The binder, a nanobody, covered a mostly helical face of the acyl carrier protein from a Porticoccaceae bacterium, together with a neighbouring loop. Exposed hydrophobic side chains lay among acidic ones on this surface. All structures and binding outcomes here came from a model that predicts structure, and none was measured in an experiment.

Target: MDDSNQSAVEKTVREFIGKNPAVKSNHVEMDMSLKDLNIDSLEKLSIGMDLEDEYSIEFTDEEIEEFATVSDVVTAVETALTAKTEAQVASTPPQQSQHKTSGTNHSI

Starting nanobody: EVQLVESGGGLVQPGGSLRLSCAASGRTDSINFMAWFRQAPGQEREFVAGITLKGGRTLYADSVRGRFTNSRDNSKNTLYLQMNSLRAEDTAVYYCAAGLSSLASLYFRPEFLDYWGQGTLVTVSS

Backbone model:
């Protein structure tokens, strides 16, 4: 019933893993081990690279090597997206042209 | 149409080094991945090393990691494979390949690469 609570990142990651030619399971769930899905070191790298391209994010090789479960991959994408958003905010000047009132201390 | 031409193969002693080159020509703007595969007599082609053209990210088969280095010169459309600490089991015909798909997960398998060179022979023998 409540698959609508699944994040868009979770859905995309499960899809990218499920379409990898090495994966023989017809079902990819968040708690599944990548090893049990037949995803080895090269397949982990390839999945990471495809997600980097999809989301315009970067993983280190060490981060990808440490992926153990589907959930780890989702967490890595979400973490990288948060870091990307914070970097973009830090480089964008604040919007300061919108004030509710124009300088009145007192509505007299 | 893309053409790939390998060079740099030869005879080398164990522990030696070779540098392979793959020159790409033609309509190369749609290539997303370039790779080296190798084939020893009586064996299937196997992935050796690859590089994404968008991000320059390199991938290596476990058997060559730490010994081989992939690099690319965009100005010459040339892929290089620096092979160090060569062993007898590295003896093979080395093929350059290129892929048009944006999905890197396809590129370890020869059937998903779109263009292939003719190969260059590397022989490692004392």
């Amino acid at each position: 019933m409540d698959d609508s609570n699944q994040s868009a990142v979770e859905k995309t990651v499960r899809e990218f893993i499920g379409k990898n030619p090495a994966v023989k399971s017809n079902h990819v769930e968040m708690d599944m081990s990548l090893k049990d899905l037949n995803i080895d070191s090269l397949e982990k790298l390839s999945i990471g690279m495809d997600l980097e391209d999809e989301y315009s994010i970067e993983f280190t090789d060490e981060e990808i090597e440490e992926f153990a479960t589907v959930s780890d991959v989702v967490t890595a994408v979400e973490t990288a997206l948060t870091a990307k958003t914070e970097a973009q905010v830090a480089s964008t000047p604040p919007q300061q042209s919108q004030h509710k009132t124009s300088g009145t201390n007192h509505s007299i | 149409e893309v053409q790939l031409v390998e060079s740099g193969g030869g005879l080398v002693q164990p522990g030696g080094s070779l540098r392979l080159s793959c020159a790409a020509s033609g309509r190369t703007d749609s290539i997303n991945f370039m790779a080296w595969f190798r084939q020893a007599p009586g064996q299937e082609r196997e992935f050796v090393a690859g590089i994404t053209l968008k991000g320059g990210r390199t991938l290596y088969a476990d058997s060559v990691r730490g010994r081989f280095t992939n690099s690319r010169d965009n100005s010459k459309n040339t892929l290089y494979l620096q092979m160090n600490s060569l062993r007898a089991e590295d003896t093979a015909v080395y093929y350059c390949a290129a892929g048009l798909s944006s999905l890197a997960s396809l590129y370890f398998r020869p059937e998903f690469l779109d263009y292939w060179g003719q190969g260059t022979l590397v022989t490692v023998s004392s």

Residues are numbered sequentially along each chain, not by an antibody scheme. At the start, CDR3 made most of the contacts. Its Ala104 and Ser105 hydrogen-bonded to target Asp50, Phe108 lay against target Leu42 and Ser46, Arg109 paired with target Glu43, and Leu106 and Phe112 met Pro21 in the target's loop. In CDR2, Arg57 and Leu59 rested on target Met49, while framework Phe47 touched target Leu42. This design served as the current lead until a variant outranked it. Every substitution below was in the binder.

Step 1 put glutamate in place of Thr52 and aspartate in place of Ser105, and was predicted to weaken binding greatly. Thr52 had only grazed target Met49, but Ser105 had hydrogen-bonded to target Asp50 through both backbone and side chain. The variant could not be placed reliably on the target. Two new carboxylates facing an acidic surface, one right beside Asp50, probably caused repulsion.

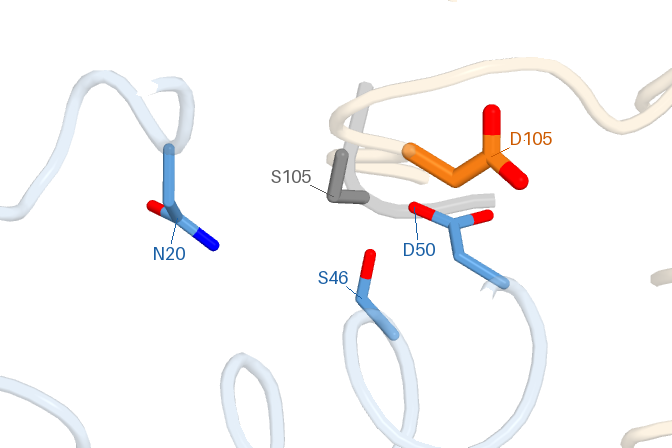
Aspartate in place of Ser105 near target Asn20, Ser46 and Asp50, with the old side chain gray, the new one orange and target residues blue, as in all close-ups. These views use one predicted model apiece and draw its polar contacts as dashes; only those that persist from model to model count as bonds in the text.

Tryptophan in place of Arg57 and arginine in place of Ala104, in step 2, were expected to hurt. Arg57 had formed salt bridges with target Glu52 and Asp61, which an indole cannot make. Ala104 had sat against target Ser46 and Met49, perhaps with too little room for arginine. The new arrangement was uncertain, and either substitution could have been responsible.

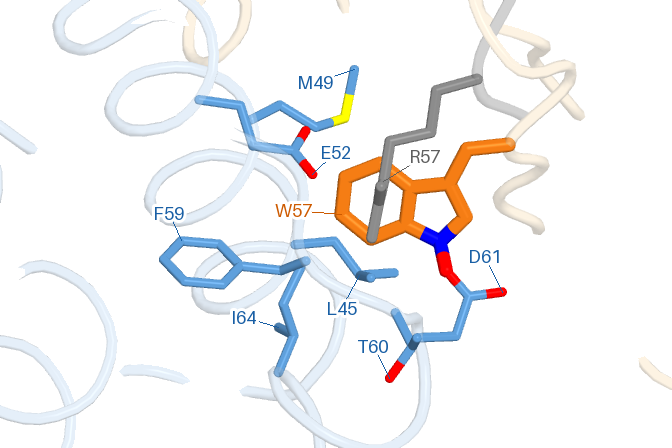
Tryptophan in place of Arg57, with target Met49, Glu52, Asp61 and their neighbours.

Step 3, with tyrosine in place of Ser102 and lysine in place of Arg109, was predicted to be neutral. The tyrosine, like the serine, only brushed target Asp50. The lysine kept the positive charge but lost the salt bridge to target Glu43 and made just a glancing contact with target Pro21. That salt bridge therefore seemed dispensable.

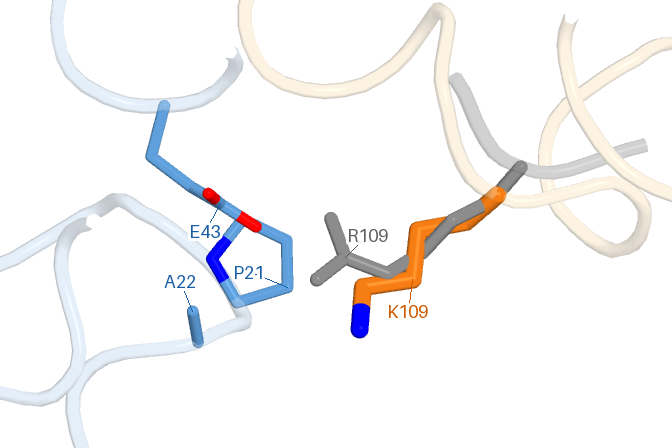
Lysine in place of Arg109, near target Pro21, Ala22 and Glu43.

In step 4, alanine in place of Arg57 and phenylalanine in place of Leu103 gave a lower predicted affinity. Alanine lacked both the charge that had paired with target Glu52 and Asp61 and the long stem that had lain on target Met49. Leu103 had been only at the fringe of target Asp50. With no dependable model of the complex, the phenylalanine's part was unclear.

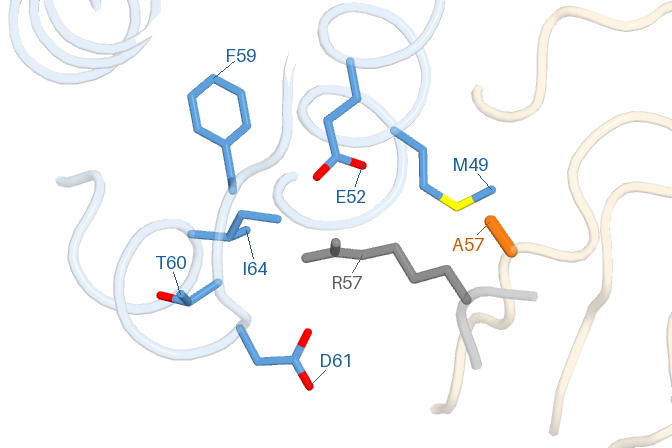
Alanine in place of Arg57, facing target Met49, Glu52 and Asp61.

Step 5 introduced aspartate in place of Leu59 and isoleucine in place of Leu103, and the result was expected to be a much weaker binder. Leu59 had covered target Leu45 and Met49. No convincing binding mode emerged, but a charge against these hydrophobic side chains would be costly to strip of water. That seemed a likelier cause than exchanging leucine for its isomer at the edge of the site.

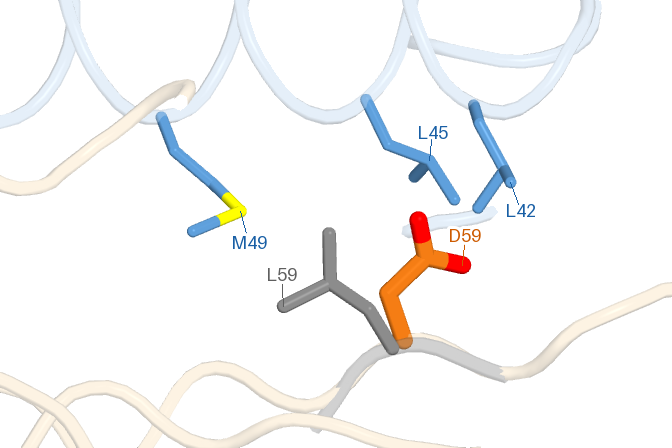
Aspartate in place of Leu59, overlaid on the earlier design's pose beside target Leu42, Leu45 and Met49.

Aspartate in place of Leu103 and isoleucine in place of Leu106 were predicted to be deleterious in step 6. The first brought a negative charge to a position near target Asp50. The second moved the branch point of a side chain that had rested on target Pro21. Repulsion or a poorer fit could have explained the result, although the variant's position was too uncertain to tell.

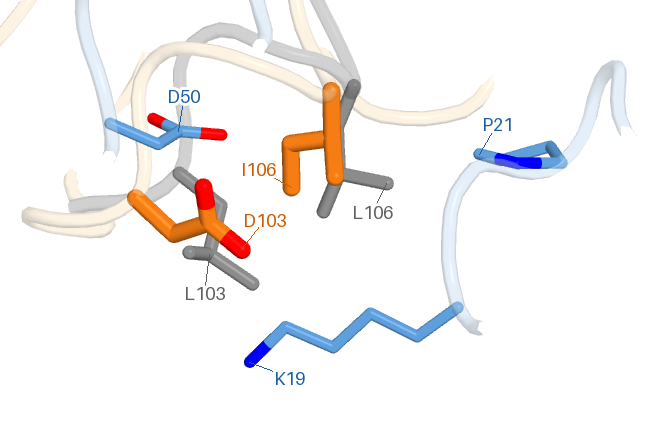
Aspartate in place of Leu103 and isoleucine in place of Leu106, superimposed on the earlier pose with target Lys19, Pro21 and Asp50.

Step 7 combined aspartate in place of Ser105 with serine in place of Arg109, and was predicted to weaken binding. The hydroxyl that had bonded to target Asp50 became a carboxylate, and the positive partner of target Glu43 was removed. As in step 1, a design carrying Asp105 found no settled orientation, consistent with like charges being pushed together.

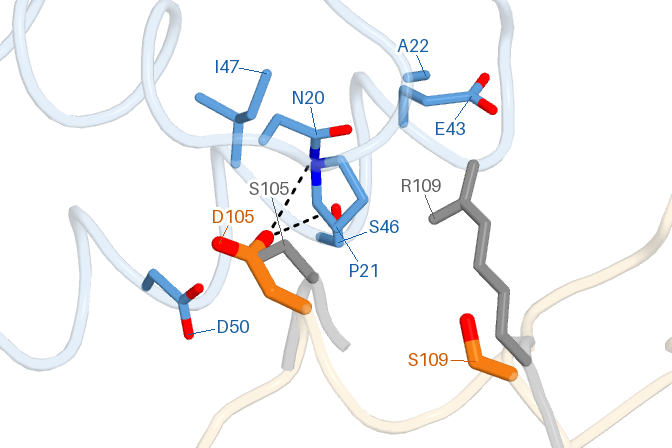
Aspartate in place of Ser105 and serine in place of Arg109, with target residues including Glu43, Ser46 and Asp50.

With isoleucine in place of Arg57 and asparagine in place of Ala104, step 8 had a far lower predicted affinity. Isoleucine could not keep the salt bridges to target Glu52 and Asp61. Asparagine put a larger, polar group where a methyl had met target Ser46 and Met49, and may have disturbed the backbone hydrogen bond to target Asp50. The modelled complex was too doubtful to separate these effects.

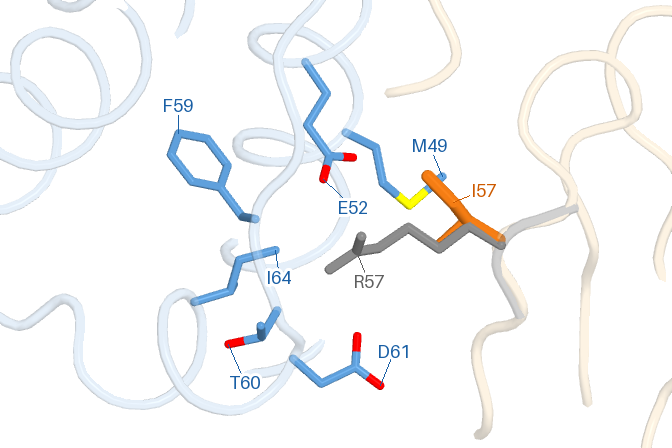
Isoleucine in place of Arg57, laid over the earlier pose near target Met49, Glu52 and Asp61.

Step 9 tried glycine in place of Ser105 and methionine in place of Phe108, a pair expected to hurt. Glycine removed the hydroxyl that had bonded to target Asp50 and could have loosened the loop. Methionine offered a flexible chain where a rigid ring had covered target Leu42 and Ser46. Neither explanation could be checked, since the docking was unreliable.

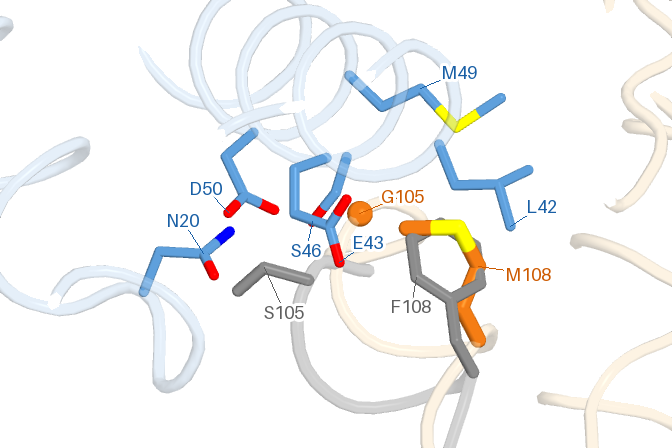
Glycine in place of Ser105 and methionine in place of Phe108, with target Leu42, Ser46, Asp50 and nearby residues.

Asparagine in place of Arg57 and leucine in place of Ser105 made step 10 a weaker binder by prediction. Asparagine was short and uncharged compared with the arginine that had reached target Glu52 and Asp61, while leucine had no side-chain hydrogen bond to offer target Asp50. The binder's placement was again unresolved, as with every replacement of Ser105 so far.

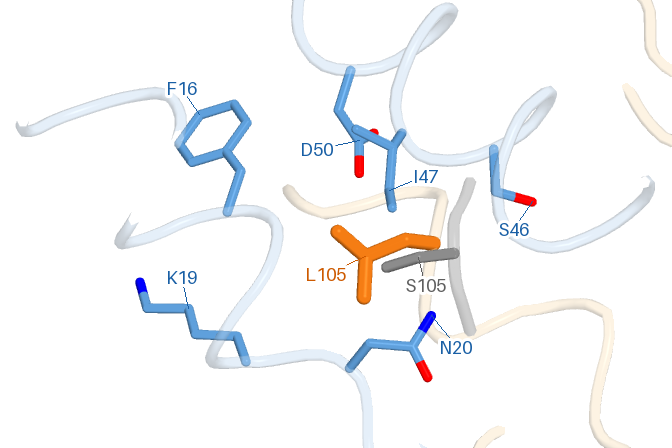
Leucine in place of Ser105, among target Phe16, Lys19, Asn20, Ser46, Ile47 and Asp50.

In step 11, arginine in place of Lys54 and phenylalanine in place of Leu103 left predicted affinity about the same. Arg54 turned a faint contact with target Asp53 into a salt bridge, and Phe103 settled against target Phe16, Lys19 and Asp50. Binder Ser105 gained a hydrogen bond to target Ser46, while binder Ala104 lost its contact there. The added contacts did not explain the flat outcome, and the current lead stayed. Since Phe103 was tolerated here, Ala57 became the likelier liability in step 4.

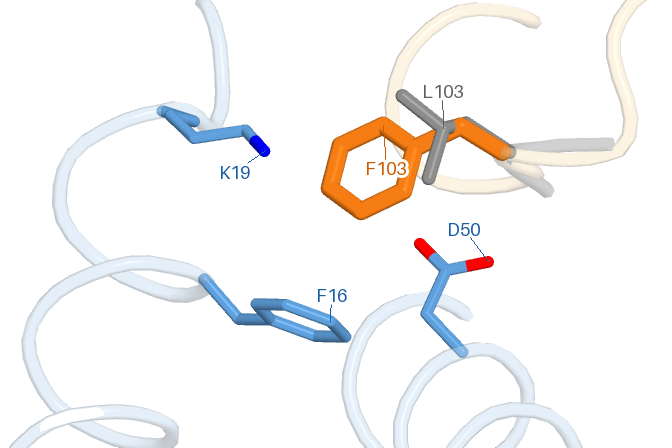
Phenylalanine in place of Leu103, beside target Phe16, Lys19 and Asp50.

Step 12 placed valine in place of Arg57 and alanine in place of Phe108, and was predicted to be strongly deleterious. Both side chains shrank, giving up the charge opposite target Glu52 and Asp61 and the ring over target Leu42 and Ser46. No trustworthy pose was found, perhaps because two separate parts of the interface were thinned at once.

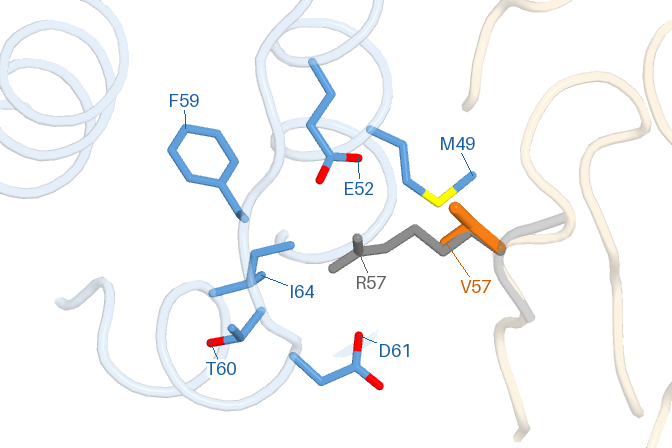
Valine in place of Arg57, mapped onto the earlier pose with target Met49, Glu52 and Asp61.

Tyrosine in place of Arg57 and lysine in place of Ala104, in step 13, were predicted to weaken binding. As in step 2, an aromatic ring replaced the partner of target Glu52 and Asp61, a long cation replaced the methyl against target Ser46 and Met49, and the complex was poorly defined. Positive charge alone was not enough, possibly because position 104 lacked space.

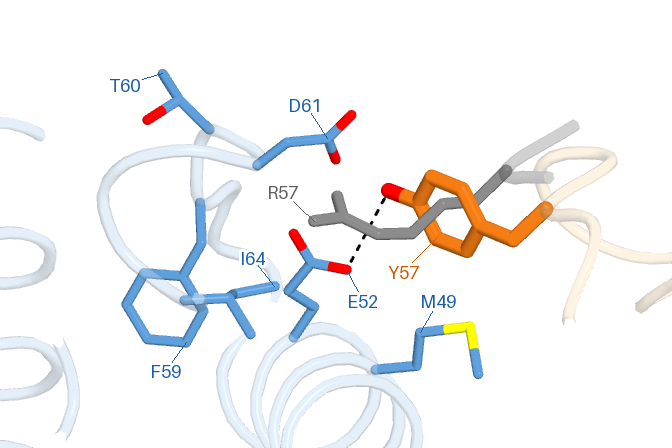
Tyrosine in place of Arg57, near target Met49, Glu52, Asp61 and Ile64.

Step 14, with serine in place of Arg57 and isoleucine in place of Phe108, was expected neither to help nor to hurt. Ser57 still touched target Met49 but made no salt bridges, and Ile108 kept the contacts with target Leu42 and Ser46. The binder shifted so that its Leu59 also reached Leu42 and Ser46 and its Leu103 met target Phe16, while its Ala104 left Ser46. These gains may have offset the losses. Neither Arg57 nor an aromatic ring at 108 appeared essential.

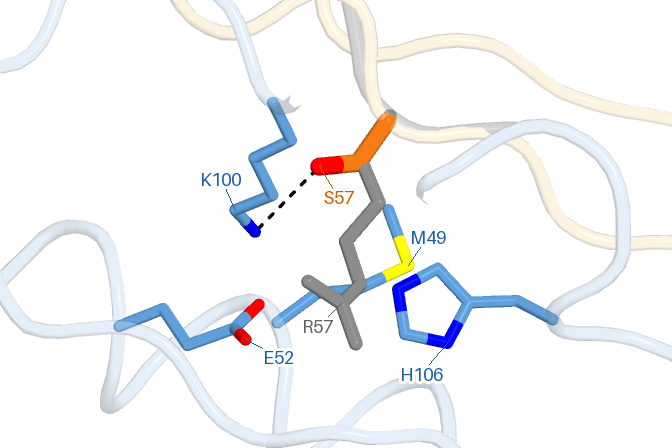
Serine in place of Arg57, with the old binder fitted onto the new pose near target Met49, Glu52, Lys100 and His106.

Step 15 paired isoleucine in place of Arg57 with histidine in place of Arg109, and was predicted to strengthen binding. Ile57 gave up the salt bridges but lay against target Met49 and against His106 in the target's C-terminal tail. His109 exchanged the salt bridge with target Glu43 for a hydrogen bond and set its ring against target Pro21 and Ala22. A compact ring with polar nitrogens plausibly suited this junction of loop and acidic helix, though the two substitutions shared the credit. Ile57 had also been present in step 8, which cast suspicion on Asn104 there. This variant became the current lead, carrying both substitutions forward.

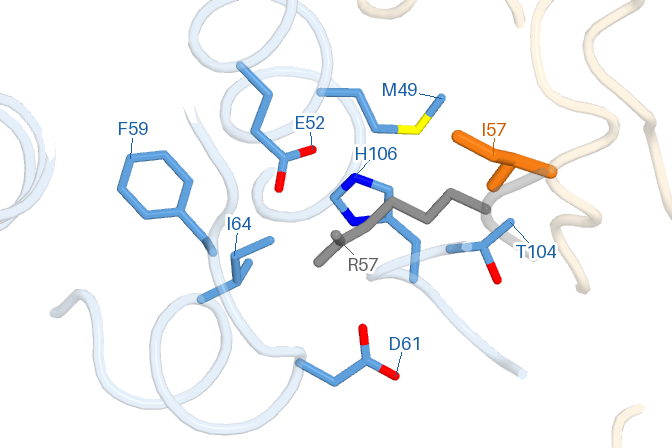
Isoleucine in place of Arg57, with target Met49, Glu52, Asp61 and His106.

In step 16, tyrosine in place of Phe112 and methionine in place of Leu113 were predicted to be neutral relative to the new current lead. Tyr112 rested on target Pro21 as the phenylalanine had, and position 113 had no lasting contact with the target before or after. The ring seemed to serve equally well with or without a hydroxyl. Neither substitution was kept.

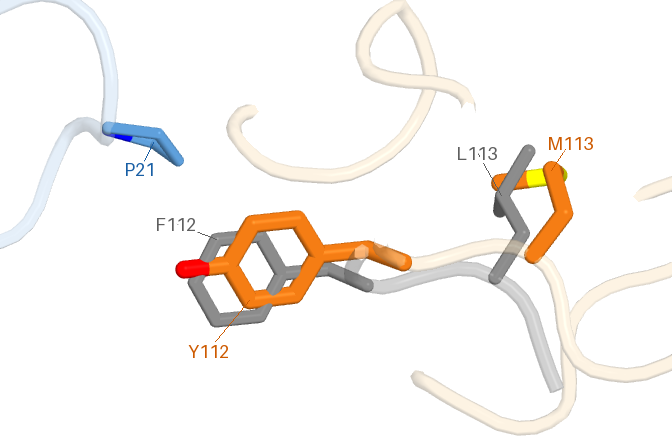
Tyrosine in place of Phe112 and methionine in place of Leu113, with target Pro21.

Step 17 brought arginine in place of Ile57 and arginine in place of Leu103, and was expected to help. The binder shifted, and the restored Arg57 kept the contact with target Met49, lost that with target His106 and regained the salt bridge to target Glu52, though not to Asp61. Arg103 made only light contact with target Lys19 and Asp50. Extra positive charge near an acidic surface may have contributed, but neither substitution was tested alone. This variant became the current lead.

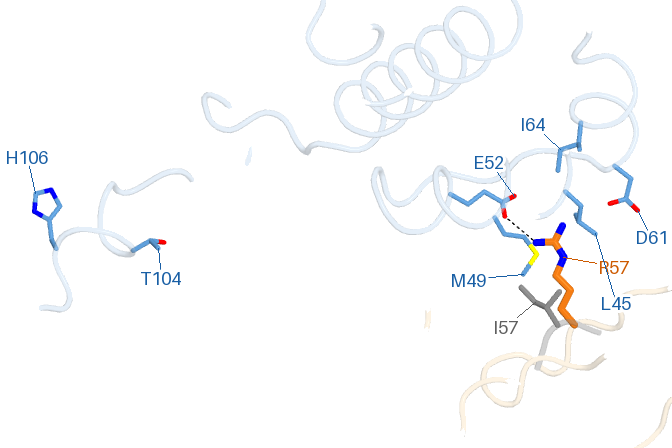
Arginine in place of Ile57, with target Met49, Glu52, Asp61, His106 and surrounding residues.

The design from step 17 was the best overall and was expected to be a much stronger binder than the start, with moderate confidence in its modelled interface. It differed from the start only by Arg103 and His109.

Final nanobody: EVQLVESGGGLVQPGGSLRLSCAASGRTDSINFMAWFRQAPGQEREFVAGITLKGGRTLYADSVRGRFTNSRDNSKNTLYLQMNSLRAEDTAVYYCAAGLSSRASLYFHPEFLDYWGQGTLVTVSS

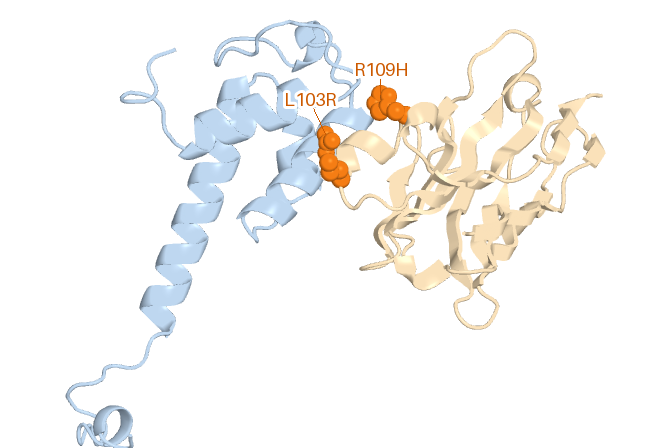
The whole final complex, with the target pale blue, the binder pale orange and side chains that differ from the start as orange spheres.

The predictions favored hydrophobic cover for the target's Leu42, Leu45 and Met49, supplied by binder Phe47, Leu59 and Phe108, with isoleucine tolerated at 108 in one pairing. They favored keeping small Ala104 and Ser105, whose backbones bonded to target Asp50. Every variant altered at either position fared worse, though always alongside a second substitution. Target Pro21 was best served by binder Leu106, an aromatic ring at 112 and His109, which also hydrogen-bonded to target Glu43. At the rim, framework Asp62 bonded to target Ser41.

Binder position 57 needed less specific chemistry: serine and isoleucine were accepted in some pairings, while the best design used arginine to reach both Met49 and Glu52 on the target. Position 103 accommodated phenylalanine or arginine. The predictions argued against larger side chains at 104, against trimming 108 to alanine, and against new acidic residues facing the hydrophobic patch or Asp50, as at binder positions 52, 59, 103 and 105.